# A minibinder against a flavin reductase-like protein

The starting design was an 84-residue minibinder of helices, strands and loops, and modelling gave it no well-defined position on its target, a flavin reductase like domain-containing protein from Alphaproteobacteria.

Target sequence: MTGTETISSAAFRFACGRFATGVTVVTAQDGTGQRWGLTVNSFSSVSLDPPLVLFSIDLGANSYAAITTADQFAINVLSAEQQPISDRFSFVKDEDRFKGIPLIAGEVGEPPLLEGCLCTIICDRENTVPGGDHTIMIGRVRRIVVTEDKAAQPLLYYAGCYAGLKV

Starting binder: MTKAERLVEALRREGVAAAVREDGYLAVAPSSNSGFGPYEVDEFKIVYIEIEEDEEDPMGLIMEAFGIENVETPEELAAALEAQ

Folding the sequences together gives this model.
Amino acid sequence: MTGTETISSAAFRFACGRFATGVTVVTAQDGTGQRWGLTVNSFSSVSLDPPLVLFSIDLGANSYAAITTADQFAINVLSAEQQPISDRFSFVKDEDRFKGIPLIAGEVGEPPLLEGCLCTIICDRENTVPGGDHTIMIGRVRRIVVTEDKAAQPLLYYAGCYAGLKV
Amino acid sequence: MTKAERLVEALRREGVAAAVREDGYLAVAPSSNSGFGPYEVDEFKIVYIEIEEDEEDPMGLIMEAFGIENVETPEELAAALEAQ
Repeated sequence: MTGTETISSAAFRFACGRFATGVTVVTAQDGTGQRWGLTVNSFSSVSLDPPLVLFSIDLGANSYAAITTADQFAINVLSAEQQPISDRFSFVKDEDRFKGIPLIAGEVGEPPLLEGCLCTIICDRENTVPGGDHTIMIGRVRRIVVTEDKAAQPLLYYAGCYAGLKV
Repeated sequence: MTKAERLVEALRREGVAAAVREDGYLAVAPSSNSGFGPYEVDEFKIVYIEIEEDEEDPMGLIMEAFGIENVETPEELAAALEAQ
């Protein structure tokens, strides 16, 4: 067994970075009422019937237990104006990460829903699947909120940098 | 842009997870998640460095925090951080 066929972390991250993505913040609320959020860009659609989506979350994330065990979570698809929100939920510190963060009204029992997003997808937790150093979260879509701003632009991520859509 | 913001942009281009936070902290992760996701992998490995808005030597602060020496460019700093 040789290590020469092992993919280095650097090579893998570089290759994955060739695939441009949007940026999301996944939000949840735990059983004590504490709010949790984490920036991820691994969002994908899965199924139309039933309506399923997925994302992956690192086993080492501070929010791992809260997000993976919550009954519901929300996927907040960020707009171009929300890079500070993306950084806020990427670089979590010991403070309430929701302090000063505008939210829209949700229905009873829903996780926090971020204001200003392109859309927010509210999910019931459908399944979790092991994925090496991540857990794959599958959500059954229960409700969708879409911005009425037809001019809203996405926040993009490419080659380790935030980017914008040029139209 | 501040010097810290310019450094963060340069480090991000090299694959280092970094941000200048509104609460006065420069956040840096020694291993980068940038190609796999915008910082989802090693949240607990993030080093937070308190800075002033007009910090003159953010690179030096990062070097001190990680015990890195003999680095002159953001590219060299990124390589040294990756080796952490």

All structures and effects described here were predicted by computation, and none was tested in the laboratory. Each variant was made from, and compared with, the best design so far, called the template. Mutations always refer to the binder.

## The loop at position 39

Set against the starting design, the Y39A variant had superior predicted binding, and it became the template. The binder now took a defined position, with A39 just brushing target T39 and S90. The tyrosine may have been too bulky there, although its own contacts could not be established.

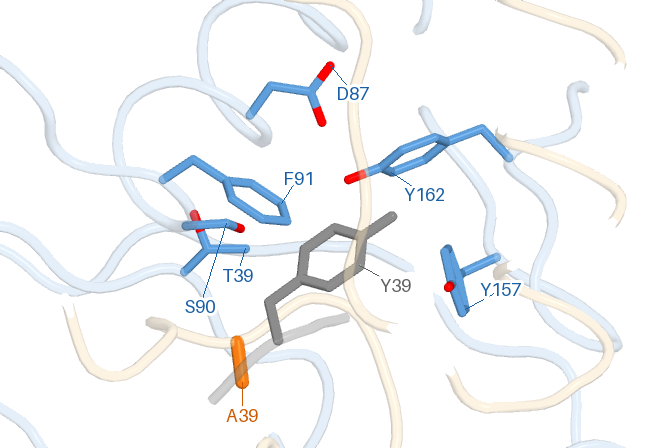
Y39A beside target T39, S90 and F91, with the old side chain gray, the new one orange and target residues blue. The close-ups each come from a single predicted structure, whose polar contacts are dashed; a bond that most other predictions lack is treated as absent in the text.

## The first helix, first strand and loop contacts

For the R12Q variant, predicted binding deteriorated sharply. In the template, R12 on the first helix formed a salt bridge with target D87 and lay against target G160 and Y162. Glutamine is shorter and neutral, so it presumably could not serve both roles, and the variant had no reliable placement.

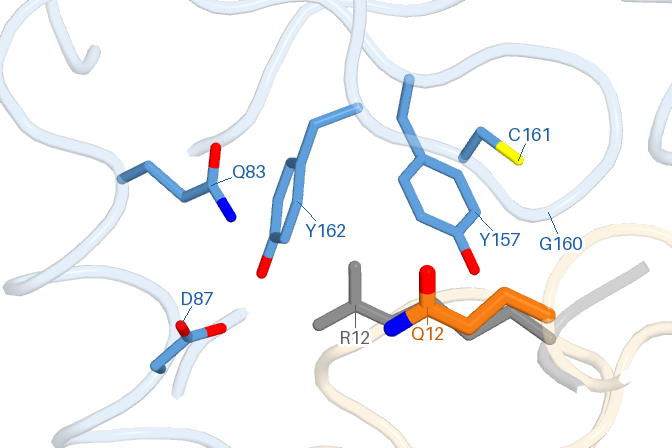
R12Q with target D87, G160 and Y162.

Against the template, F36G was predicted to give a poorer binder. The loop residue F36 had rested against target F12 and C16, and with glycine the binding position became uncertain. Removing the side chain probably uncovered this hydrophobic patch and loosened the loop.

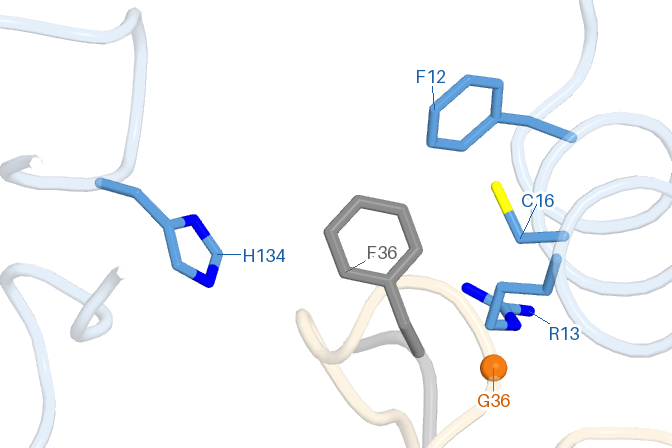
F36G with target F12, R13 and C16.

The V20Y mutation seemed to do nothing to modelled binding and was not kept. V20, on the first strand, only grazed target D87, and tyrosine found no lasting contact, so little was lost or gained.

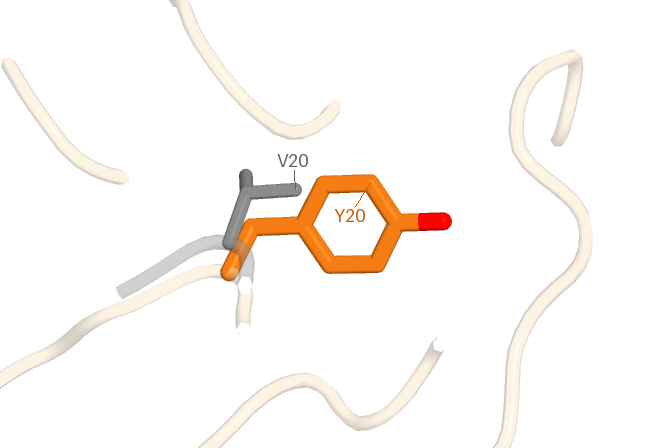
V20Y, with no target residue near enough to be drawn.

With R12D and G15D together, predicted affinity fell steeply, and the binder could no longer be placed with confidence. R12D put a negative charge where arginine had paired with the negative target D87, while the loop residue G15 had lightly touched target R13. Repulsion at position 12 was plausible, but the two mutations were not separated.

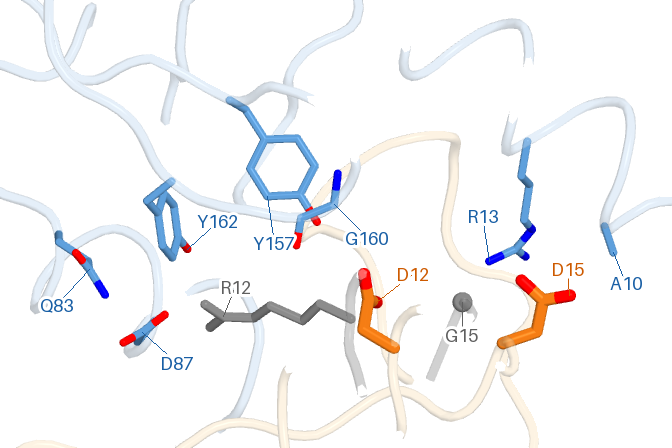
R12D and G15D with target R13, D87 and Y162.

Compared with the template, the F36L variant was indistinguishable in predicted binding, and phenylalanine stayed. Leucine met target F12 and C16 just as the ring had. Taken with F36G, this suggested that the patch needed hydrophobic bulk, which did not have to be aromatic.

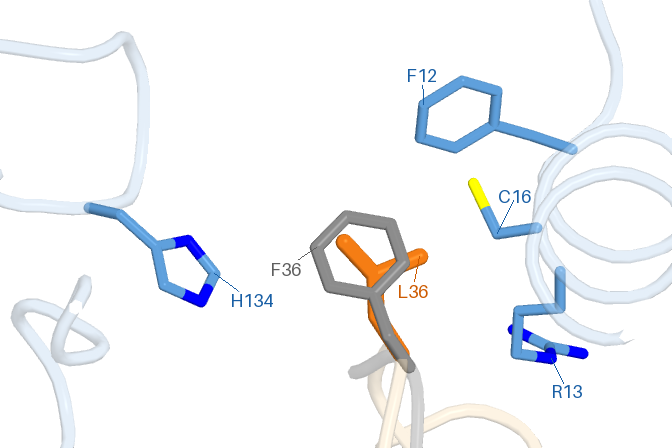
F36L with target F12 and C16.

For the R12Y variant, computed binding deteriorated greatly, and no dependable arrangement emerged. Tyrosine offers a broad surface but no positive charge for target D87, so size alone apparently could not replace arginine.

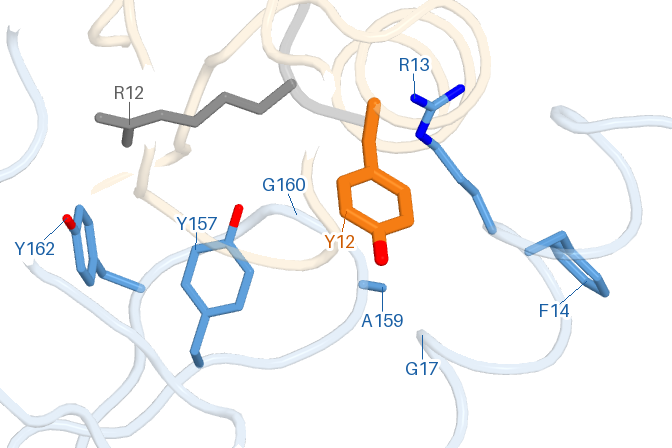
R12Y with target F14, G160 and Y162.

The pair R12F and A27R was predicted to leave a much poorer binder, with no settled position. Phenylalanine could not keep the salt bridge to target D87, and on the second strand a long, charged side chain replaced an alanine that had nestled against target F91. Either mutation could have contributed.

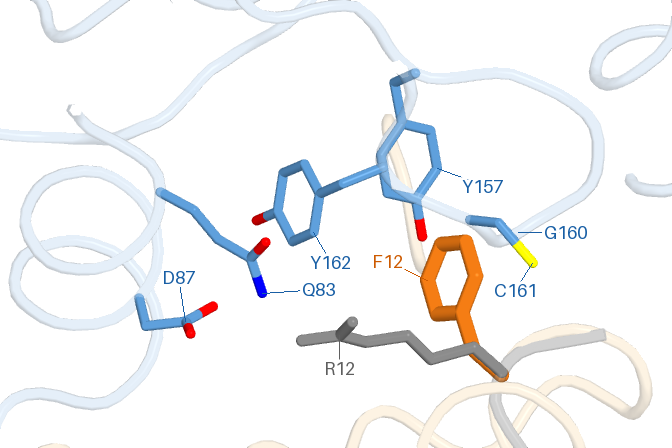
R12F, with the variant laid onto the earlier design's pose, near target D87, G160 and Y162.

The R12H mutation seemed to hurt modelled binding, though less than the preceding replacements of this arginine. Placement was again uncertain. Histidine is short and mostly uncharged at neutral pH, probably a poor means of spanning target D87, G160 and Y162.

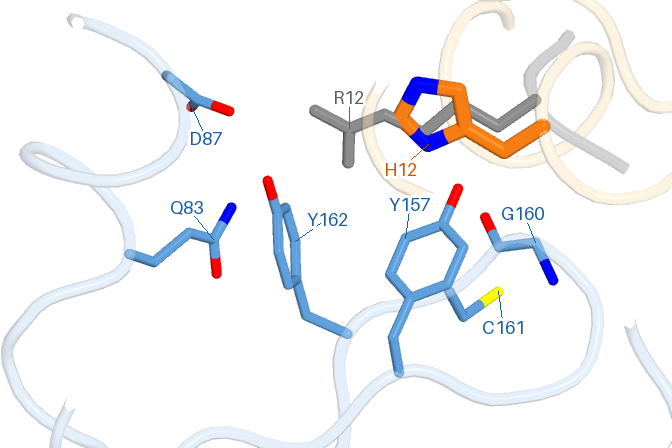
R12H with target D87, G160 and Y162.

With R12D and E82D, expected affinity fell a long way, and the complex was poorly defined. Both original residues had made salt bridges, binder R12 with target D87 and binder E82, on the third helix, with target R13. The first mutation reversed a charge and the second shortened a side chain. The loss matched the other R12 variants, leaving the share of E82D unknown.

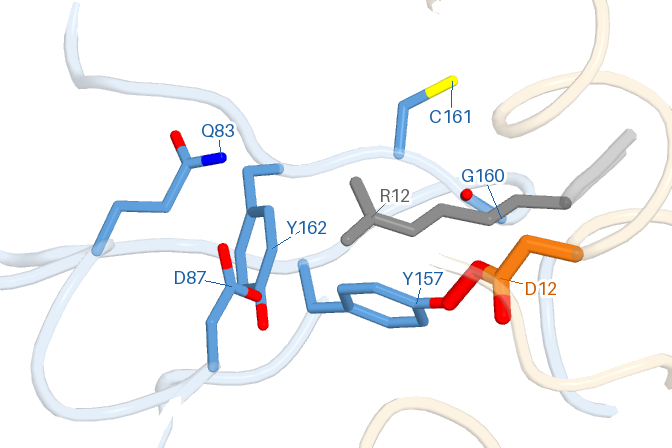
R12D with target Q83, D87 and Y162.

Set against the template, the I46H variant was inferior in predicted binding and lacked a clear position. The loop residue I46 had leaned on target F91, and the more polar histidine was probably a poorer partner for that hydrophobic ring. The template therefore still carried only Y39A.

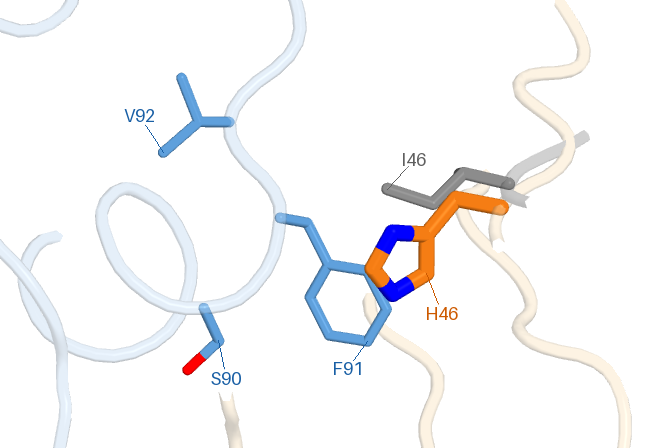
I46H with target S90, F91 and V92.

## Loop positions 35 to 44 and strand position 21

For the G35P variant, predicted binding improved, and the mutation entered the template. Glycine had only skimmed target R13, whereas proline sat against target F12. Elsewhere, binder E40 gained a hydrogen bond to the backbone of target N62, and binder R13 lost contact with target C161. Proline adds nonpolar surface and restricts the backbone, and either property could have helped.

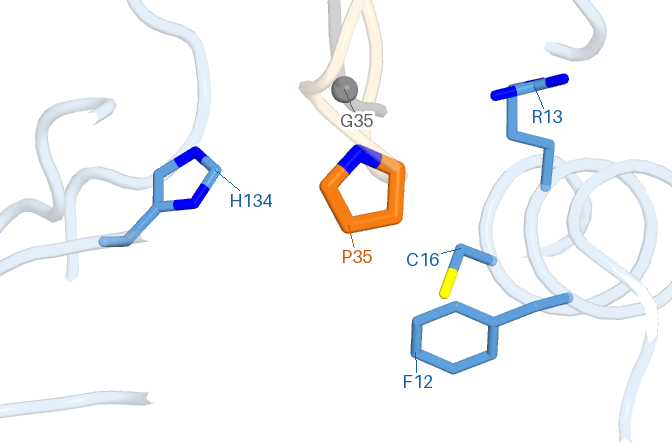
G35P, with the old binder laid onto the new pose, near target F12, R13 and C16.

Against this template, R21L was predicted to leave binding essentially unchanged, so arginine stayed. R21, on the first strand, had hydrogen-bonded to the backbone of target F91 and lain along target K93, while leucine made only slight contact with F91. Binder E40 gained a hydrogen bond to target H134, but binder E43 approached the like-charged target D94, and binder Y25, P38 and E40 lost packing contacts. These shifts did not clearly explain the neutral result.

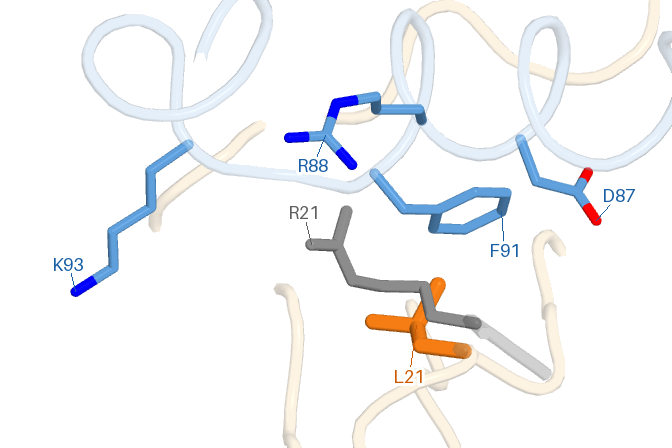
R21L with target R88, F91 and K93.

The E40D mutation seemed to hurt computed binding. The loop glutamate had formed a salt bridge with target R97 and hydrogen bonds with target N62 and S63. Aspartate lost these, although it kept contact with target L38 and A61 and the backbone hydrogen bond to target T39, and binder R13 returned to target C161. Being one carbon shorter, it probably could not reach the polar partners.

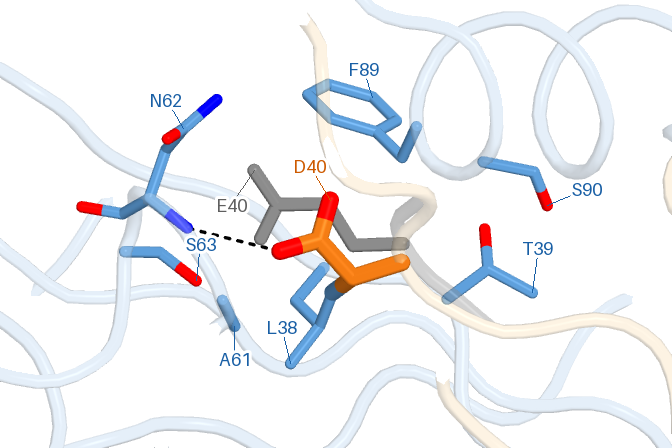
E40D with target L38, T39, N62 and S63.

With E40P, predicted affinity rose, and this variant became the template. Proline gave up the glutamate's whole polar network and settled against target F91. Nearby, binder N33 gained a hydrogen bond to target H134, and binder P35 met target C16 and took over from F36 a backbone hydrogen bond to target N41. Binder E9 and R12 lost contact with target C161 and G160, respectively. Giving up the polar network thus seemed affordable when a new hydrophobic contact and perhaps a stiffer loop came in exchange, which aspartate had not offered.

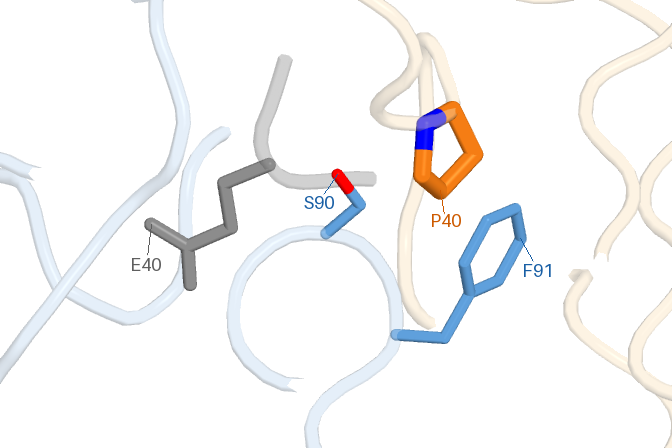
E40P, with the old binder laid onto the new pose, near target S90 and F91.

Compared with the template, the G37K variant was far inferior in predicted binding. The backbone of G37 had hydrogen-bonded to target N41 and Y157, and with lysine no trustworthy placement was found. A long, positive side chain may have suited this site poorly, but the contacts did not establish why.

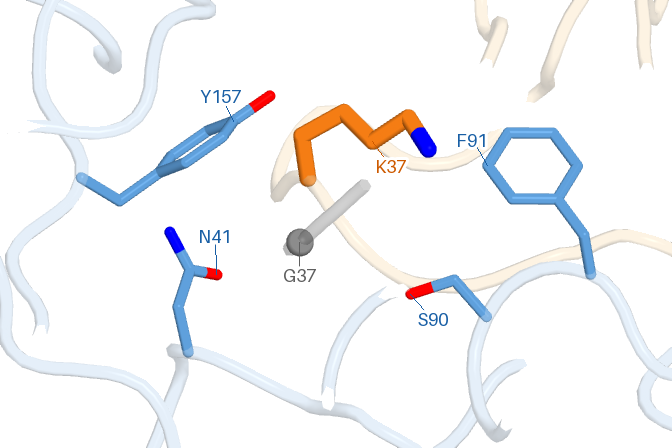
G37K with target N41, F91 and Y157.

For the variant combining G37E and F44D, predicted binding improved, and both mutations were carried forward. E37 hydrogen-bonded to target H134, despite lying near the negative target D58, so glycine was not indispensable. In place of the faint contact between F44 and target N62, D44 made a hydrogen bond to N62 and another, through its backbone, to target K93.

Binder E9 regained target C161, and binder R12 traded its salt bridge for packing and a hydrogen bond at target G160. Binder R21 moved away from target K93 and from the like charge of target R88. With so much rearranged, and neither mutation tried alone, the gain could not be assigned to one of them.

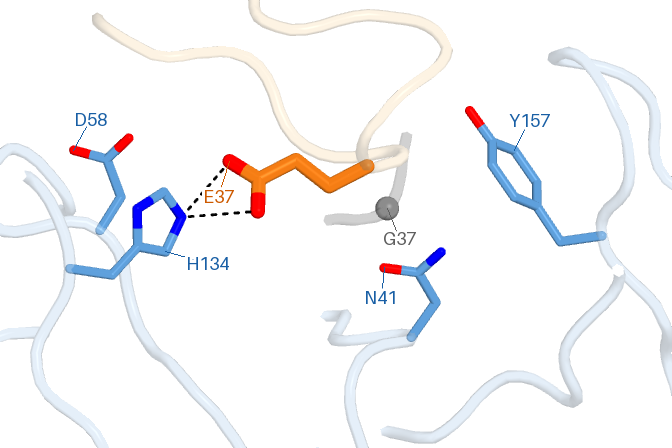
G37E with target N41, D58, H134 and Y157.

Made on this template, the R21L mutation seemed to help modelled binding, and it was kept. Arginine now only grazed target F91 and V92, whereas leucine fitted against V92. Binder R12 recovered its salt bridge with target D87, and binder R13 and P35 reached target C161 and G17. The hydrogen bond from R12 to target G160 disappeared, as did those from the backbones of binder D44 and I46 to target K93. The same mutation had been neutral earlier, perhaps because arginine then had a hydrogen bond to lose and leucine found little to rest on.

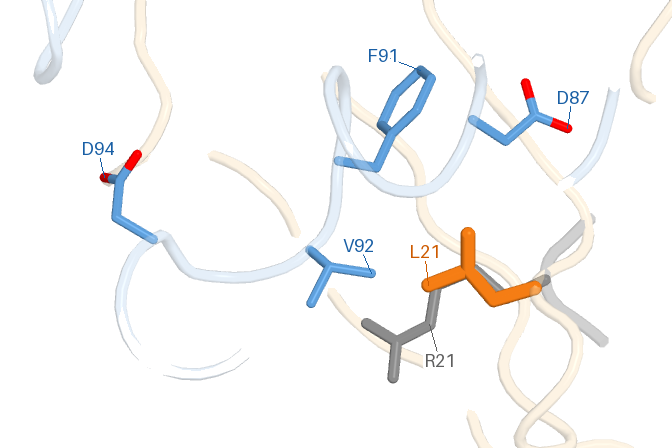
R21L with target D87, F91 and V92.

## The interface as a whole

This last variant was the best overall. It carried R21L, G35P, G37E, Y39A, E40P and F44D, had a confidently modelled interface, and was predicted to bind far better than the starting design.

Final binder: MTKAERLVEALRREGVAAAVLEDGYLAVAPSSNSPFEPAPVDEDKIVYIEIEEDEEDPMGLIMEAFGIENVETPEELAAALEAQ

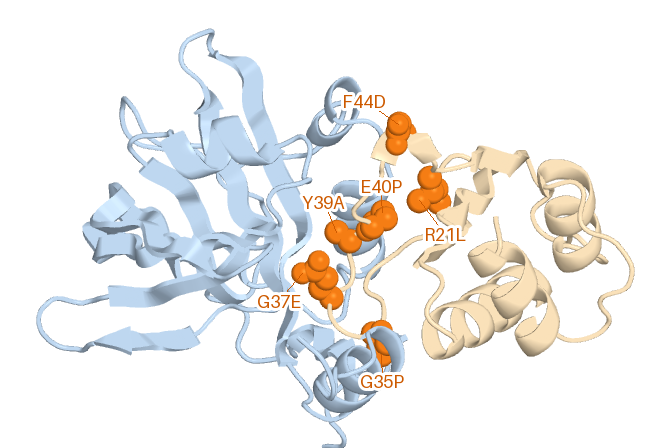
The final complex, with the target pale blue, the binder pale orange and the side chains that differ from the start as orange spheres.

The predictions favored arginine at binder position 12, where it could pair with target D87 and lie across target G160 and Y162. Every variant that replaced it fared worse. They also favored covering two hydrophobic patches. Target F12 and C16 accepted phenylalanine or leucine at binder position 36, while target F91 and V92 were served by binder A17, A19, L21, A27, P40 and I46.

In the binder's long loop, the predictions preferred a small residue at 39, prolines at 35 and 40, and acidic residues at 37 and 44, supported only as a pair. They argued against glycine at 36, lysine at 37, tyrosine at 39, aspartate at 40 and histidine at 46. Leucine at 21 was favored only after the loop had changed further, so the predicted value of a side chain depended on the interface around it.